The target is a chromosomal replication initiator DnaA C-terminal domain-containing protein from candidate-phyla bacteria.

Target sequence: MVSQYYTISVQELKSDSRKKEITLPRQMLMFLAKKYFHWTLEKIGDYFGGKNHASVIYAIENVEKKLKIDDDARHDYQVFSDRLEK

Starting antibody Fv, numbered sequentially along each chain: VH: QVQLVQSGAEVKKPGASVKVSCKASGYNFTDRSIHWVRQAPGQRLEWMGDIYFYDGDIGYNQKFKGRVTITRDTSASTAYMELSSLRSEDTAVYYCARLGSNFDPSWGQGTLVTVSS VL: DIVMTQSPLSLPVTPGEPASISCRSRQSLQFMGLVNLLAWYLQKPGQSPQLLIYKASNRASGVPDRFSGSGSGTDFTLKISRVEAEDVGVYYCFQDLQQQATFGGGTKLEIK

In silico complex, binder last:
């Protein structure tokens, strides 16, 4: 689902890469995990390479900001939210 | 290393409540979740709920809704599970555990709660 | 909640032979197509359960390499390549994909 949509490998999504084409999809995944799956910050951090809760909070807040100002982020979010709600 | 130590066995009458404690040692507890699981004699494992110590977020198994209360005392590194309105069917071993991950996996020794008239 | 069904319920095995245990869920256990939130636990007689496999296929620390997990989505398998006497007990699959976690019904492995 996500790796096919963004054309990124699963390994890249879980990596420590700081490239925006990897980081932004990863942050979207963290946001969706929290919003739709009700994962704790510990669980999200564990899946994404042992990130602490502050890093996870930052990532989620960054997505929230982008959803207010970035049409591409809103489009991506809508695609995934439609699939998760059904 | 990481240890989860539970309070001792309890004998209760129907209608009473029981509160089982689970003390963690060997790591910083504030960034961790603790799960509660029970097992009636000869029966399967049954997930009851969990608590995340950082923010106190709690999940409950719908089966126990209204009867189970999970709490924490962060300064004591201790989680609690209280089950009210006990029935004979609640006779079981109650475990606290860290589940689902290889990060500090651990189970408490279990607490036998016997409910009899 | 996500119901999971294990088969067989009882599995008698001759020492040295392989064993295979199935766990099937009513819903996909895959998070966003990336990872399966399924674990396997073993409860030996008189003991607390212990983690064997997490995220469907990763062995937990200290677990012998004769144990392996496989599967994706709704269908998962635990295999033991050569059963030893110490492997007796009840095997449970466990999912924590969403807020309410669940265990499978258990598979009792016995030496025959």
């Amino acid at each position: 689902m996500v790796s096919q949509y963004y054309t990124i490998s699963v390994q890249e999504l879980k990596s420590d890469s700081r490239k925006k084409e990897i980081t932004l999809p990863r942050q979207m995944l963290m946001f969706l995990a929290k919003k739709y799956f009700h994962w704790t910050l510990e669980k999200i951090g564990d899946y994404f390479g042992g990130k602490n809760h502050a890093s996870v909070i930052y990532a989620i807040e960054n997505v929230e900001k982008k959803l207010k100002i970035d049409d591409d982020a809103r489009h991506d979010y809508q695609v995934f939210s439609d699939r998760l709600e059904k | 290393q990481v240890q989860l130590v539970q309070s001792g066995a309890e004998v209760k009458k129907p209608g009473a409540s029981v509160k089982v404690s689970c003390k963690a040692s060997g790591y910083n507890f504030t960034d961790r979740s603790i799960h509660w699981v029970r097992q009636a004699p000869g029966q399967r494992l049954e997930w009851m709920g969990d608590i995340y110590f950082y923010d106190g977020d709690i999940g409950y198994n719908q089966k126990f809704k209204g009867r189970v209360t999970i709490t924490r005392d962060t300064s004591a590194s201790t989680a609690y599970m209280e089950l009210s309105s006990l029935r004979s069917e609640d006779t079981a071993v109650y475990y606290c555990a860290r589940l689902g991950s290889n990060f500090d996996p651990s189970w408490g020794q279990g607490t036998l709660v016997t409910v009899s008239s | 909640d996500i119901v999971m069904t294990q088969s067989p319920l009882s599995l008698p095995v001759t020492p040295g032979e392989p064993a295979s245990i199935s766990c099937r869920s009513r819903q996909s256990l895959q998070f966003m197509g990336l990872v399966n939130l399924l674990a396997w636990y073993l409860q030996k007689p008189g003991q607390s359960p212990q983690l064997l496999i997490y995220k469907a296929s990763n062995r937990a620390s200290g677990v012998p390499d004769r144990f392996s997990g496989s599967g994706s989505g709704t269908d998962f398998t635990l295999k033991i390549s050569r059963v030893e006497a110490e492997d007796v007990g009840v095997y449970y699959c466990f999912q924590d994909l969403q807020q309410q976690a669940t265990f499978g019904g258990g598979t009792k492995l016995e030496i025959k």

All structures and binding changes here are computed predictions, not laboratory measurements.

## Mutant 1

Heavy-chain Phe103→Ser replaces a ring resting on target Asp46. Light-chain Met32→Ile alters a residue that lies among target Met1, Val2, Leu29, Phe37, Phe80 and Leu84 and shares a backbone hydrogen bond with Val2. In the model, this variant looks like a worse binder than the starting design, which remains the running best. Ser103 only grazes Asp46, while Ile32 gains target Leu32 but loses Phe80, Leu84 and the hydrogen bond. Either substitution could be responsible.

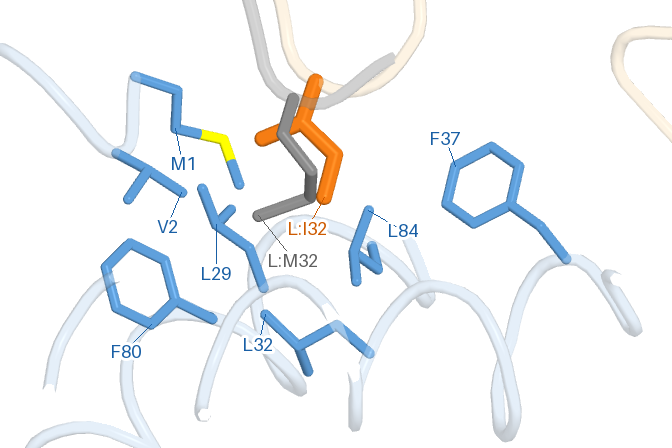
Light-chain Met32→Ile near target Val2, Leu29 and Phe37, with the old side chain gray, the new one orange and target residues blue. Here and below, any dashes link polar atoms that lie close in one sampled model; a bond that most other predictions lack is treated as absent in the text.

## Mutant 2

Light-chain Gly33→Val adds a side chain where CDR-L1 brushes target Met1. Swapping it in is predicted to leave a much weaker binder. Valine settles against Met1, but neighboring light-chain Met32 loses its packing against target Val2. The loop may need glycine's backbone freedom.

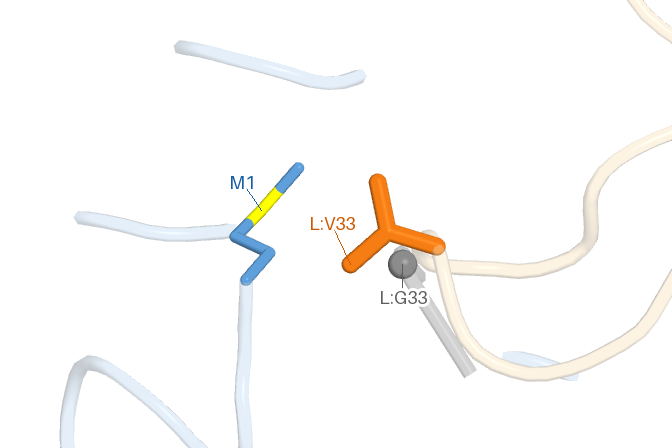
Light-chain Gly33→Val beside target Met1.

## Mutant 3

Heavy-chain Tyr52→Lys removes a ring that lies along target Thr40, Leu41 and Glu42 and hydrogen-bonds to the Glu42 backbone. Light-chain Met32→Tyr and Val35→Leu change residues facing the target's Leu29 patch and Tyr47, respectively. Predicted binding is far worse than that of the running best. The complex cannot be modeled reliably, so contacts offer no explanation.

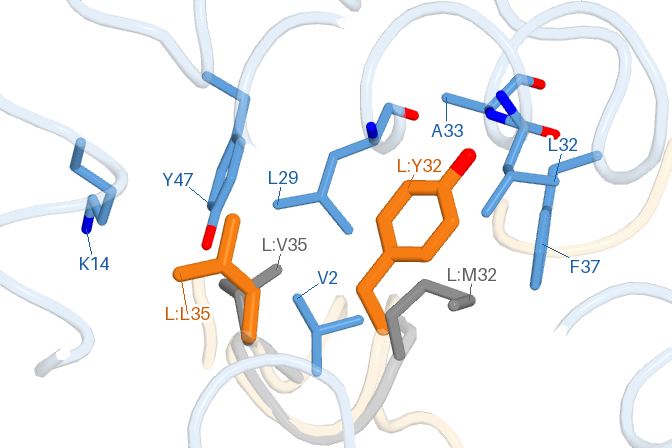
Light-chain Met32→Tyr and Val35→Leu, overlaid on the earlier pose near target Leu29, Phe37 and Tyr47.

## Mutant 4

This mutant combines heavy-chain Ser33→Thr and Ser101→Arg with light-chain Leu37→Tyr. Ser33 hydrogen-bonds to target Glu42, Ser101 skims target Asp46, and Leu37 leans on target Trp39. The predicted outcome is a large loss of affinity. Thr33 keeps the hydrogen bonds, Arg101 forms a salt bridge with Asp46, and Tyr37 adds target Lys43 and Tyr47. However, packing against target Leu29, His53 and Phe80 thins elsewhere, suggesting that the added bulk shifts the fit.

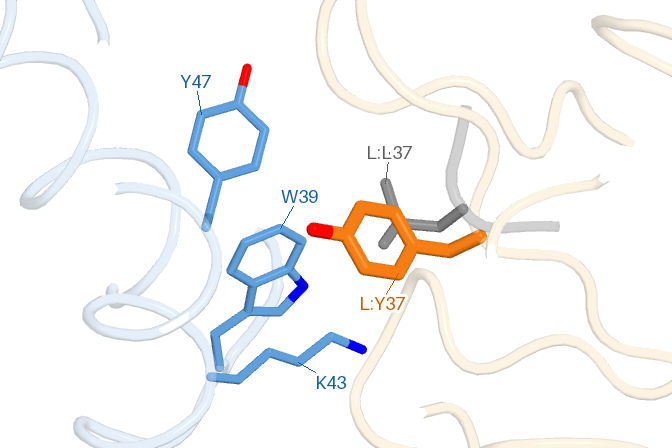
Light-chain Leu37→Tyr with target Trp39, Lys43 and Tyr47.

## Mutant 5

Heavy-chain Tyr52→Met puts a flexible chain in place of the ring covering target Thr40 to Glu42. The modeled variant looks like a far worse binder than the running best. Its placement on the target is uncertain, but hydrophobicity alone seems a poor substitute for tyrosine.

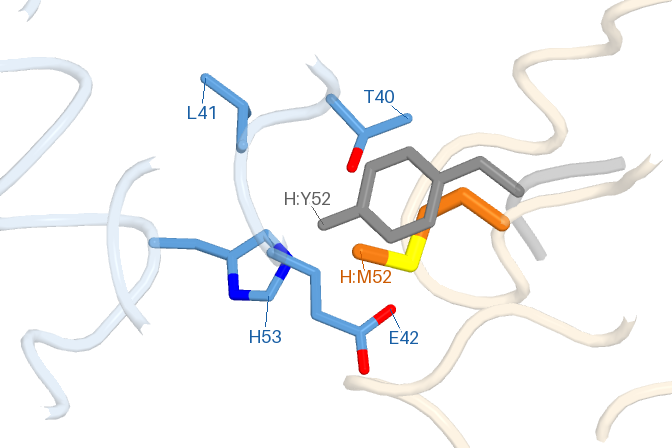
Heavy-chain Tyr52→Met with target Thr40, Leu41, Glu42 and His53.

## Mutant 6

Heavy-chain Asp31→Phe replaces a carboxylate that touches and hydrogen-bonds to target His53. The swap is expected to weaken binding. Phenylalanine still meets His53 but cannot make that bond, and heavy-chain Ser33 loses a hydrogen bond to target Glu42. This edge probably prefers a polar partner.

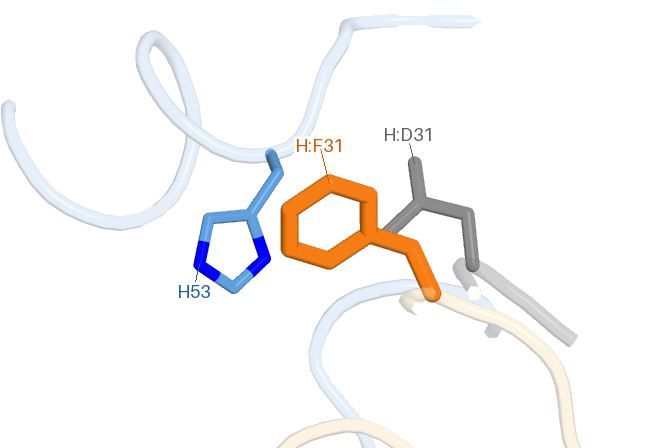
Heavy-chain Asp31→Phe beside target His53.

## Mutant 7

Heavy-chain Arg32→His, at a glancing contact with target Glu42, accompanies light-chain Met32→Ile and Leu34→Glu. Both original light-chain residues touch target Leu29, and Leu34 also meets target Leu13. Computed binding is much worse than that of the running best. No dependable pose emerges. A charge beside leucines is a plausible cost, though its effect is not isolated.

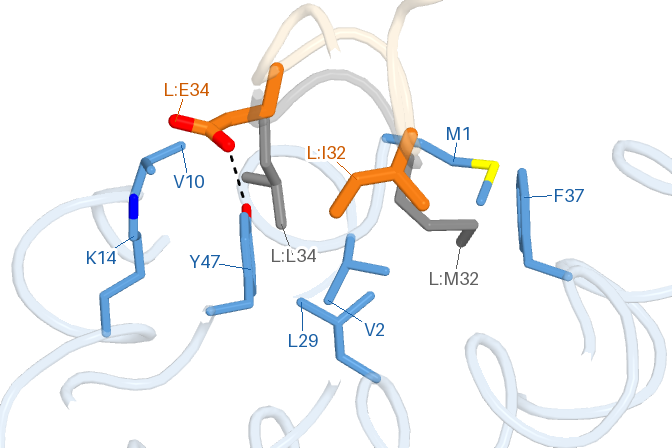
Light-chain Met32→Ile and Leu34→Glu near target Val2, Val10 and Leu29.

## Mutant 8

Heavy-chain Arg32→Leu and Tyr54→Asp replace an arginine grazing target Glu42 and a ring against target Leu41 and His53. The prediction is a steep drop in affinity. Leucine remains marginal, while Asp54 hydrogen-bonds to His53 but leaves Leu41. Heavy-chain Tyr52 also stops packing against Glu42, so lost surface coverage may outweigh the new bond.

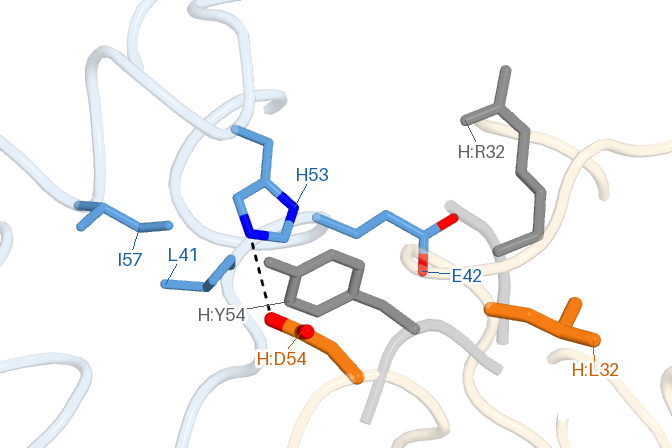
Heavy-chain Tyr54→Asp and Arg32→Leu with target Leu41, Glu42 and His53.

## Mutant 9

Light-chain Phe31→Tyr adds a hydroxyl to a ring nestled among target Leu29, Ala33, Phe37 and Trp39. In the prediction, it looks like a much poorer binder than the running best. The new contacts are uncertain, but this nonpolar hollow may offer the hydroxyl neither room nor a partner.

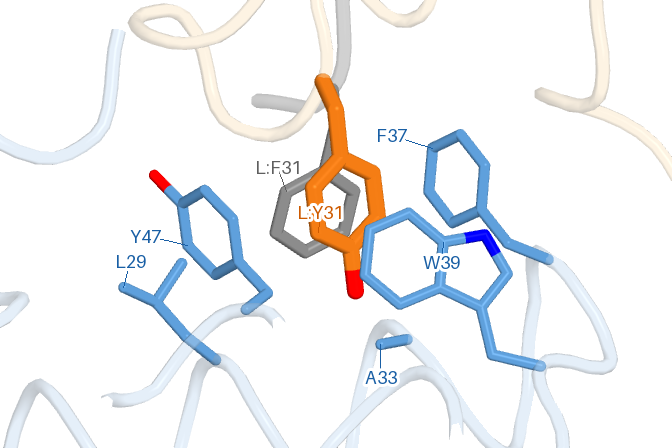
Light-chain Phe31→Tyr, superimposed on the earlier pose near target Ala33, Phe37 and Trp39.

## Mutant 10

Light-chain Val35→Lys replaces a compact side chain against target Tyr47. Introducing lysine is predicted to leave a far weaker binder. It keeps that contact and adds a backbone hydrogen bond, while heavy-chain Asp31 loses its hydrogen bond to target His53. These changes hardly explain so large a drop, though partly burying a charge might.

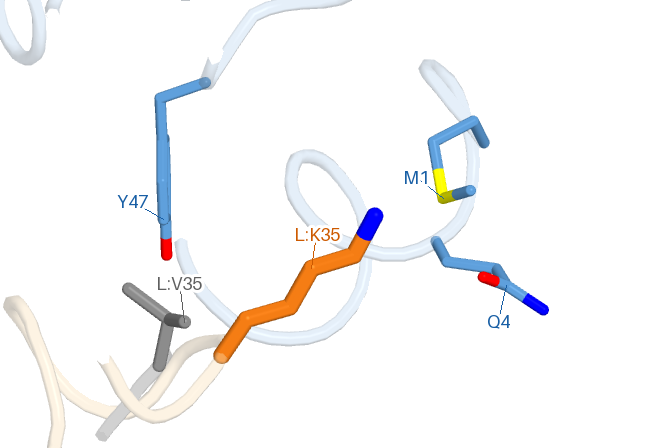
Light-chain Val35→Lys with target Met1, Gln4 and Tyr47.

## Mutant 11

Light-chain Leu34→Tyr alters the contact with target Leu13 and Leu29, and light-chain Leu37→Lys the one with target Trp39. Modeled binding falls far below that of the running best. The antibody finds no clear placement, leaving open whether bulk, charge or both are responsible.

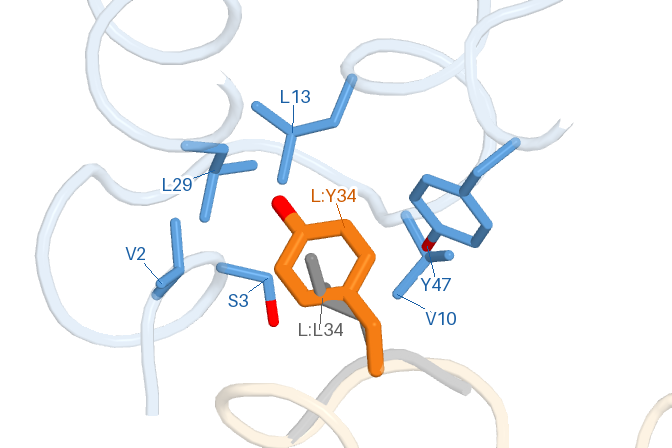
Light-chain Leu34→Tyr, overlaid on the earlier pose near target Val10, Leu13 and Leu29.

## Mutant 12

Heavy-chain Arg98→Gln replaces a salt-bridge partner of target Glu42. Light-chain Phe31→Trp and Val35→Leu enlarge residues touching the target's Trp39 hollow and Tyr47, respectively. The computed result is a large loss of affinity. Trp31 adds target Phe48 and Leu35 adds target Lys14, but Gln98 makes no lasting contact, and light-chain Leu97 releases target Phe37 and Trp39. The extra packing apparently cannot repay those losses.

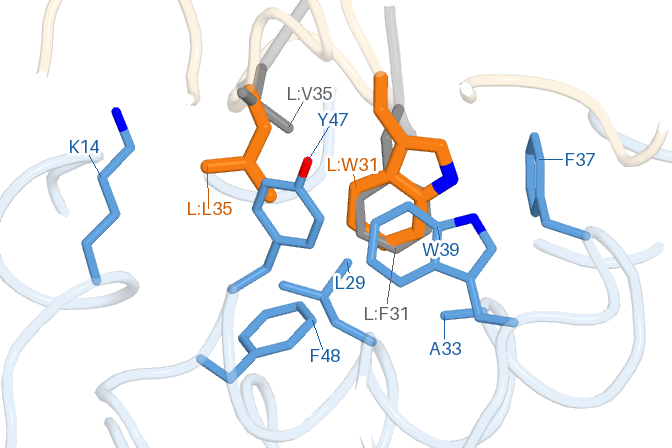
Light-chain Phe31→Trp and Val35→Leu with target Lys14, Trp39, Tyr47 and Phe48.

## Mutant 13

Heavy-chain Phe103→Trp enlarges the ring against target Asp46. As modeled, it looks like neither a better nor a worse binder than the running best, and it is not kept. Tryptophan has no persistent target contact, suggesting that this ring's packing against Asp46 contributes little.

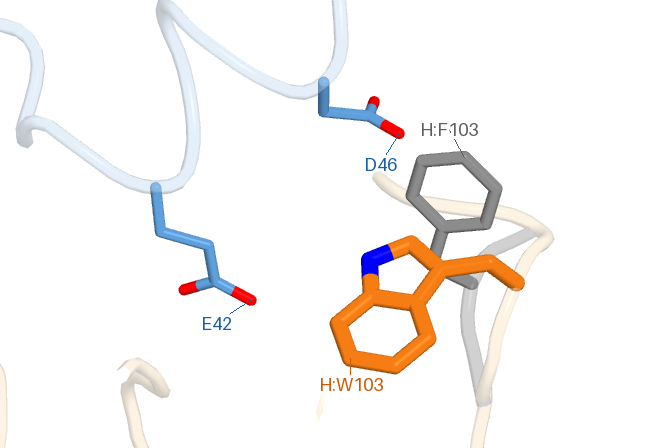
Heavy-chain Phe103→Trp with target Glu42 and Asp46.

## Mutant 14

Light-chain Leu34→Trp replaces the leucine against target Leu13 and Leu29. Swapping in tryptophan is expected to give a weaker binder. The ring lies against target Val10, Lys14, Tyr47 and Phe48 instead, probably because it is too large for leucine's niche.

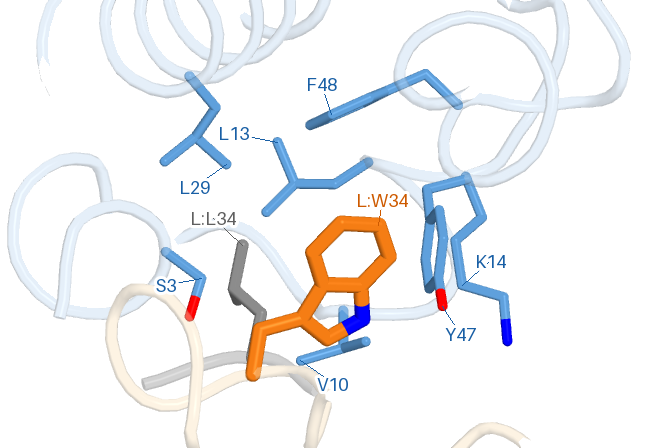
Light-chain Leu34→Trp with target Val10, Leu13, Leu29 and Tyr47.

## Mutant 15

Heavy-chain Tyr52→Phe removes the hydroxyl from a residue hydrogen-bonded to the target's Glu42 backbone, and light-chain Val35→Ile adds a carbon beside target Tyr47. Predicted binding is far worse than that of the running best. Without a trustworthy pose, neither conservative substitution can be singled out.

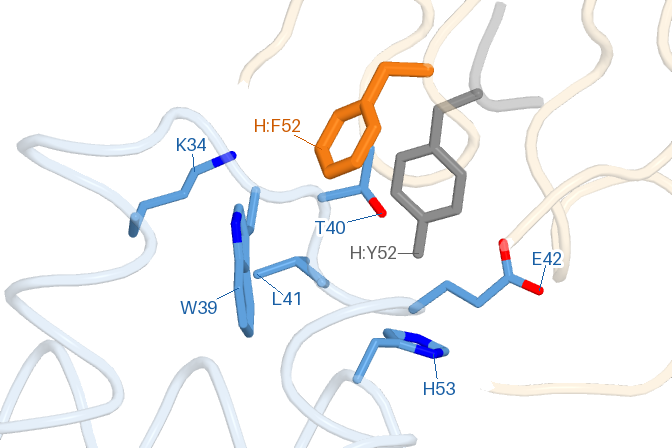
Heavy-chain Tyr52→Phe, superimposed on the earlier pose near target Thr40, Leu41 and Glu42.

## Mutant 16

Heavy-chain Gly100→Asp comes with light-chain Leu37→Met and Gln98→Leu. Gly100 has no consistent contact, Leu37 rests on target Trp39, and Gln98 just reaches target Phe37. The predicted outcome is a gain of affinity, and all three enter the running best. Met37 keeps Trp39 and adds target Lys43, Leu98 sits against Phe37, and Asp100 skims target Glu42 and Lys43. Better nonpolar packing is a plausible cause, but individual contributions are unknown.

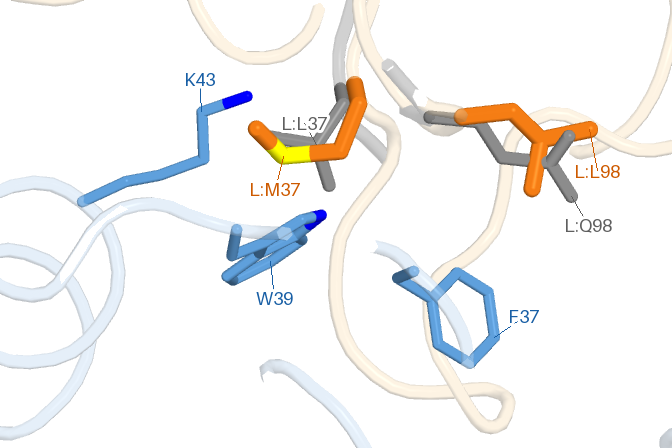
Light-chain Leu37→Met and Gln98→Leu with target Phe37, Trp39 and Lys43.

## Mutant 17

Light-chain Gln99→Arg changes a CDR-L3 residue lying against target His38. In the model, the variant looks like a better binder than the running best and takes its place. Arginine retains His38, reaches target Thr40 and forms a backbone-to-backbone hydrogen bond with target Phe37. A closer fit along this target loop probably outweighs packing lost elsewhere, including that of light-chain Met37 against target Lys43.

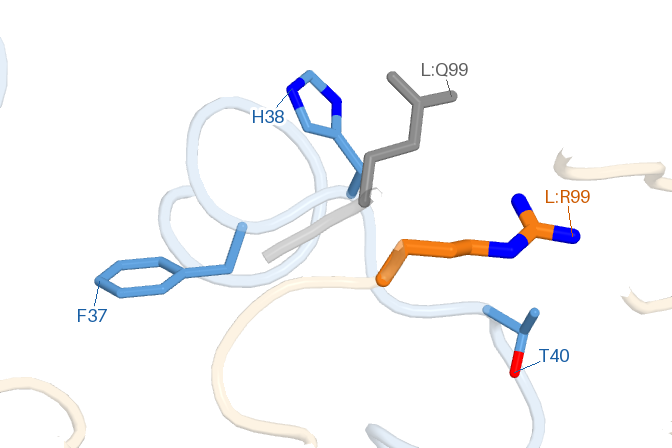
Light-chain Gln99→Arg with target Phe37, His38 and Thr40.

## Mutant 18

Light-chain Met32→Leu alters the residue in the target's Val2, Leu29 and Phe37 patch, and light-chain Val35→Thr the one against target Tyr47. Swapping in the pair is predicted to give a stronger binder, and both are kept. The leucine preserves the backbone bond to Val2 that isoleucine loses, and trades target Met1 and Phe80 for target Leu32. Threonine keeps valine's shape and packing while adding a hydrogen bond to Tyr47. Either or both could account for the gain.

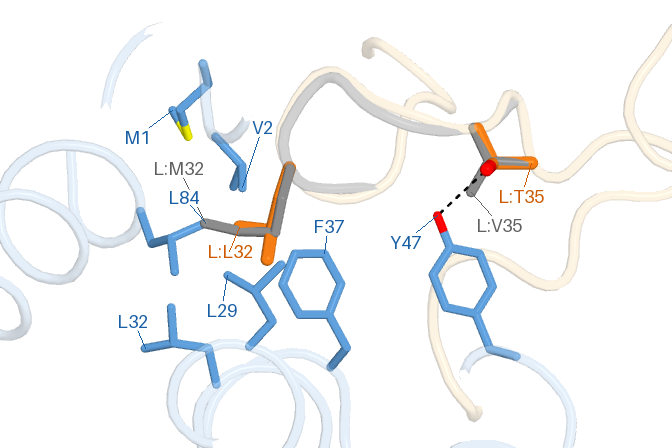
Light-chain Met32→Leu and Val35→Thr with target Val2, Leu29, Leu32 and Tyr47.

## What the target wants

The overall best design carries heavy-chain Gly100→Asp and light-chain Met32→Leu, Val35→Thr, Leu37→Met, Gln98→Leu and Gln99→Arg. It is predicted to bind far better than the start, with a confidently modeled interface.

Final sequence: VH: QVQLVQSGAEVKKPGASVKVSCKASGYNFTDRSIHWVRQAPGQRLEWMGDIYFYDGDIGYNQKFKGRVTITRDTSASTAYMELSSLRSEDTAVYYCARLDSNFDPSWGQGTLVTVSS VL: DIVMTQSPLSLPVTPGEPASISCRSRQSLQFLGLTNMLAWYLQKPGQSPQLLIYKASNRASGVPDRFSGSGSGTDFTLKISRVEAEDVGVYYCFQDLLRQATFGGGTKLEIK

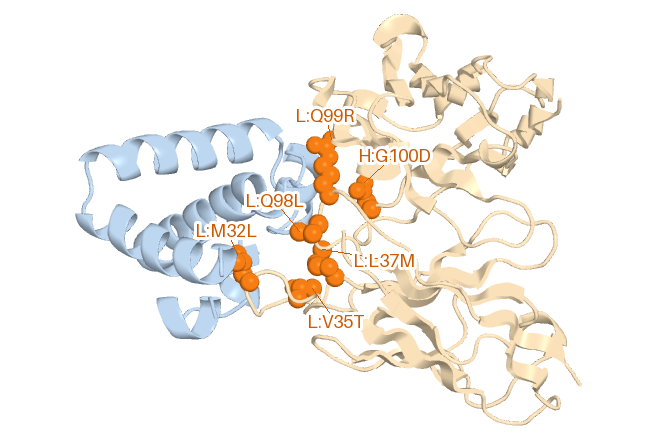
The final complex, with the target pale blue, the binder pale orange and side chains that differ from the start as orange spheres.

On the light chain, the predictions favor closely fitted nonpolar residues over the target's hydrophobic face: Phe31 by target Phe37 and Trp39, Leu32 and Leu34 by target Val2, and Gly33 between them. Small Thr35 suits target Tyr47, and Met37 covers Trp39. Light-chain Leu97, Leu98 and Arg99 follow target Phe37 to Thr40 through packing and backbone hydrogen bonds, while light-chain Asp96 pairs with target Lys43. Of the retained substitutions, only Gln99→Arg has a predicted benefit shown on its own.

On the heavy chain, they favor aromatic Tyr52 and Tyr54 against target Thr40 to Glu42 and His53, and polar partners for the target's acids. In the final model, heavy-chain Ser33 hydrogen-bonds to target Glu42, and heavy-chain Arg32 forms salt bridges with target Glu42 and Asp46.

The predictions disfavor replacing heavy-chain Tyr52, putting phenylalanine at heavy-chain 31, enlarging light-chain 31, 33 or 34, and placing charge on the nonpolar face of CDR-L1. They tend to reward a snug fit that preserves backbone hydrogen bonds over bulk that merely touches more of the target.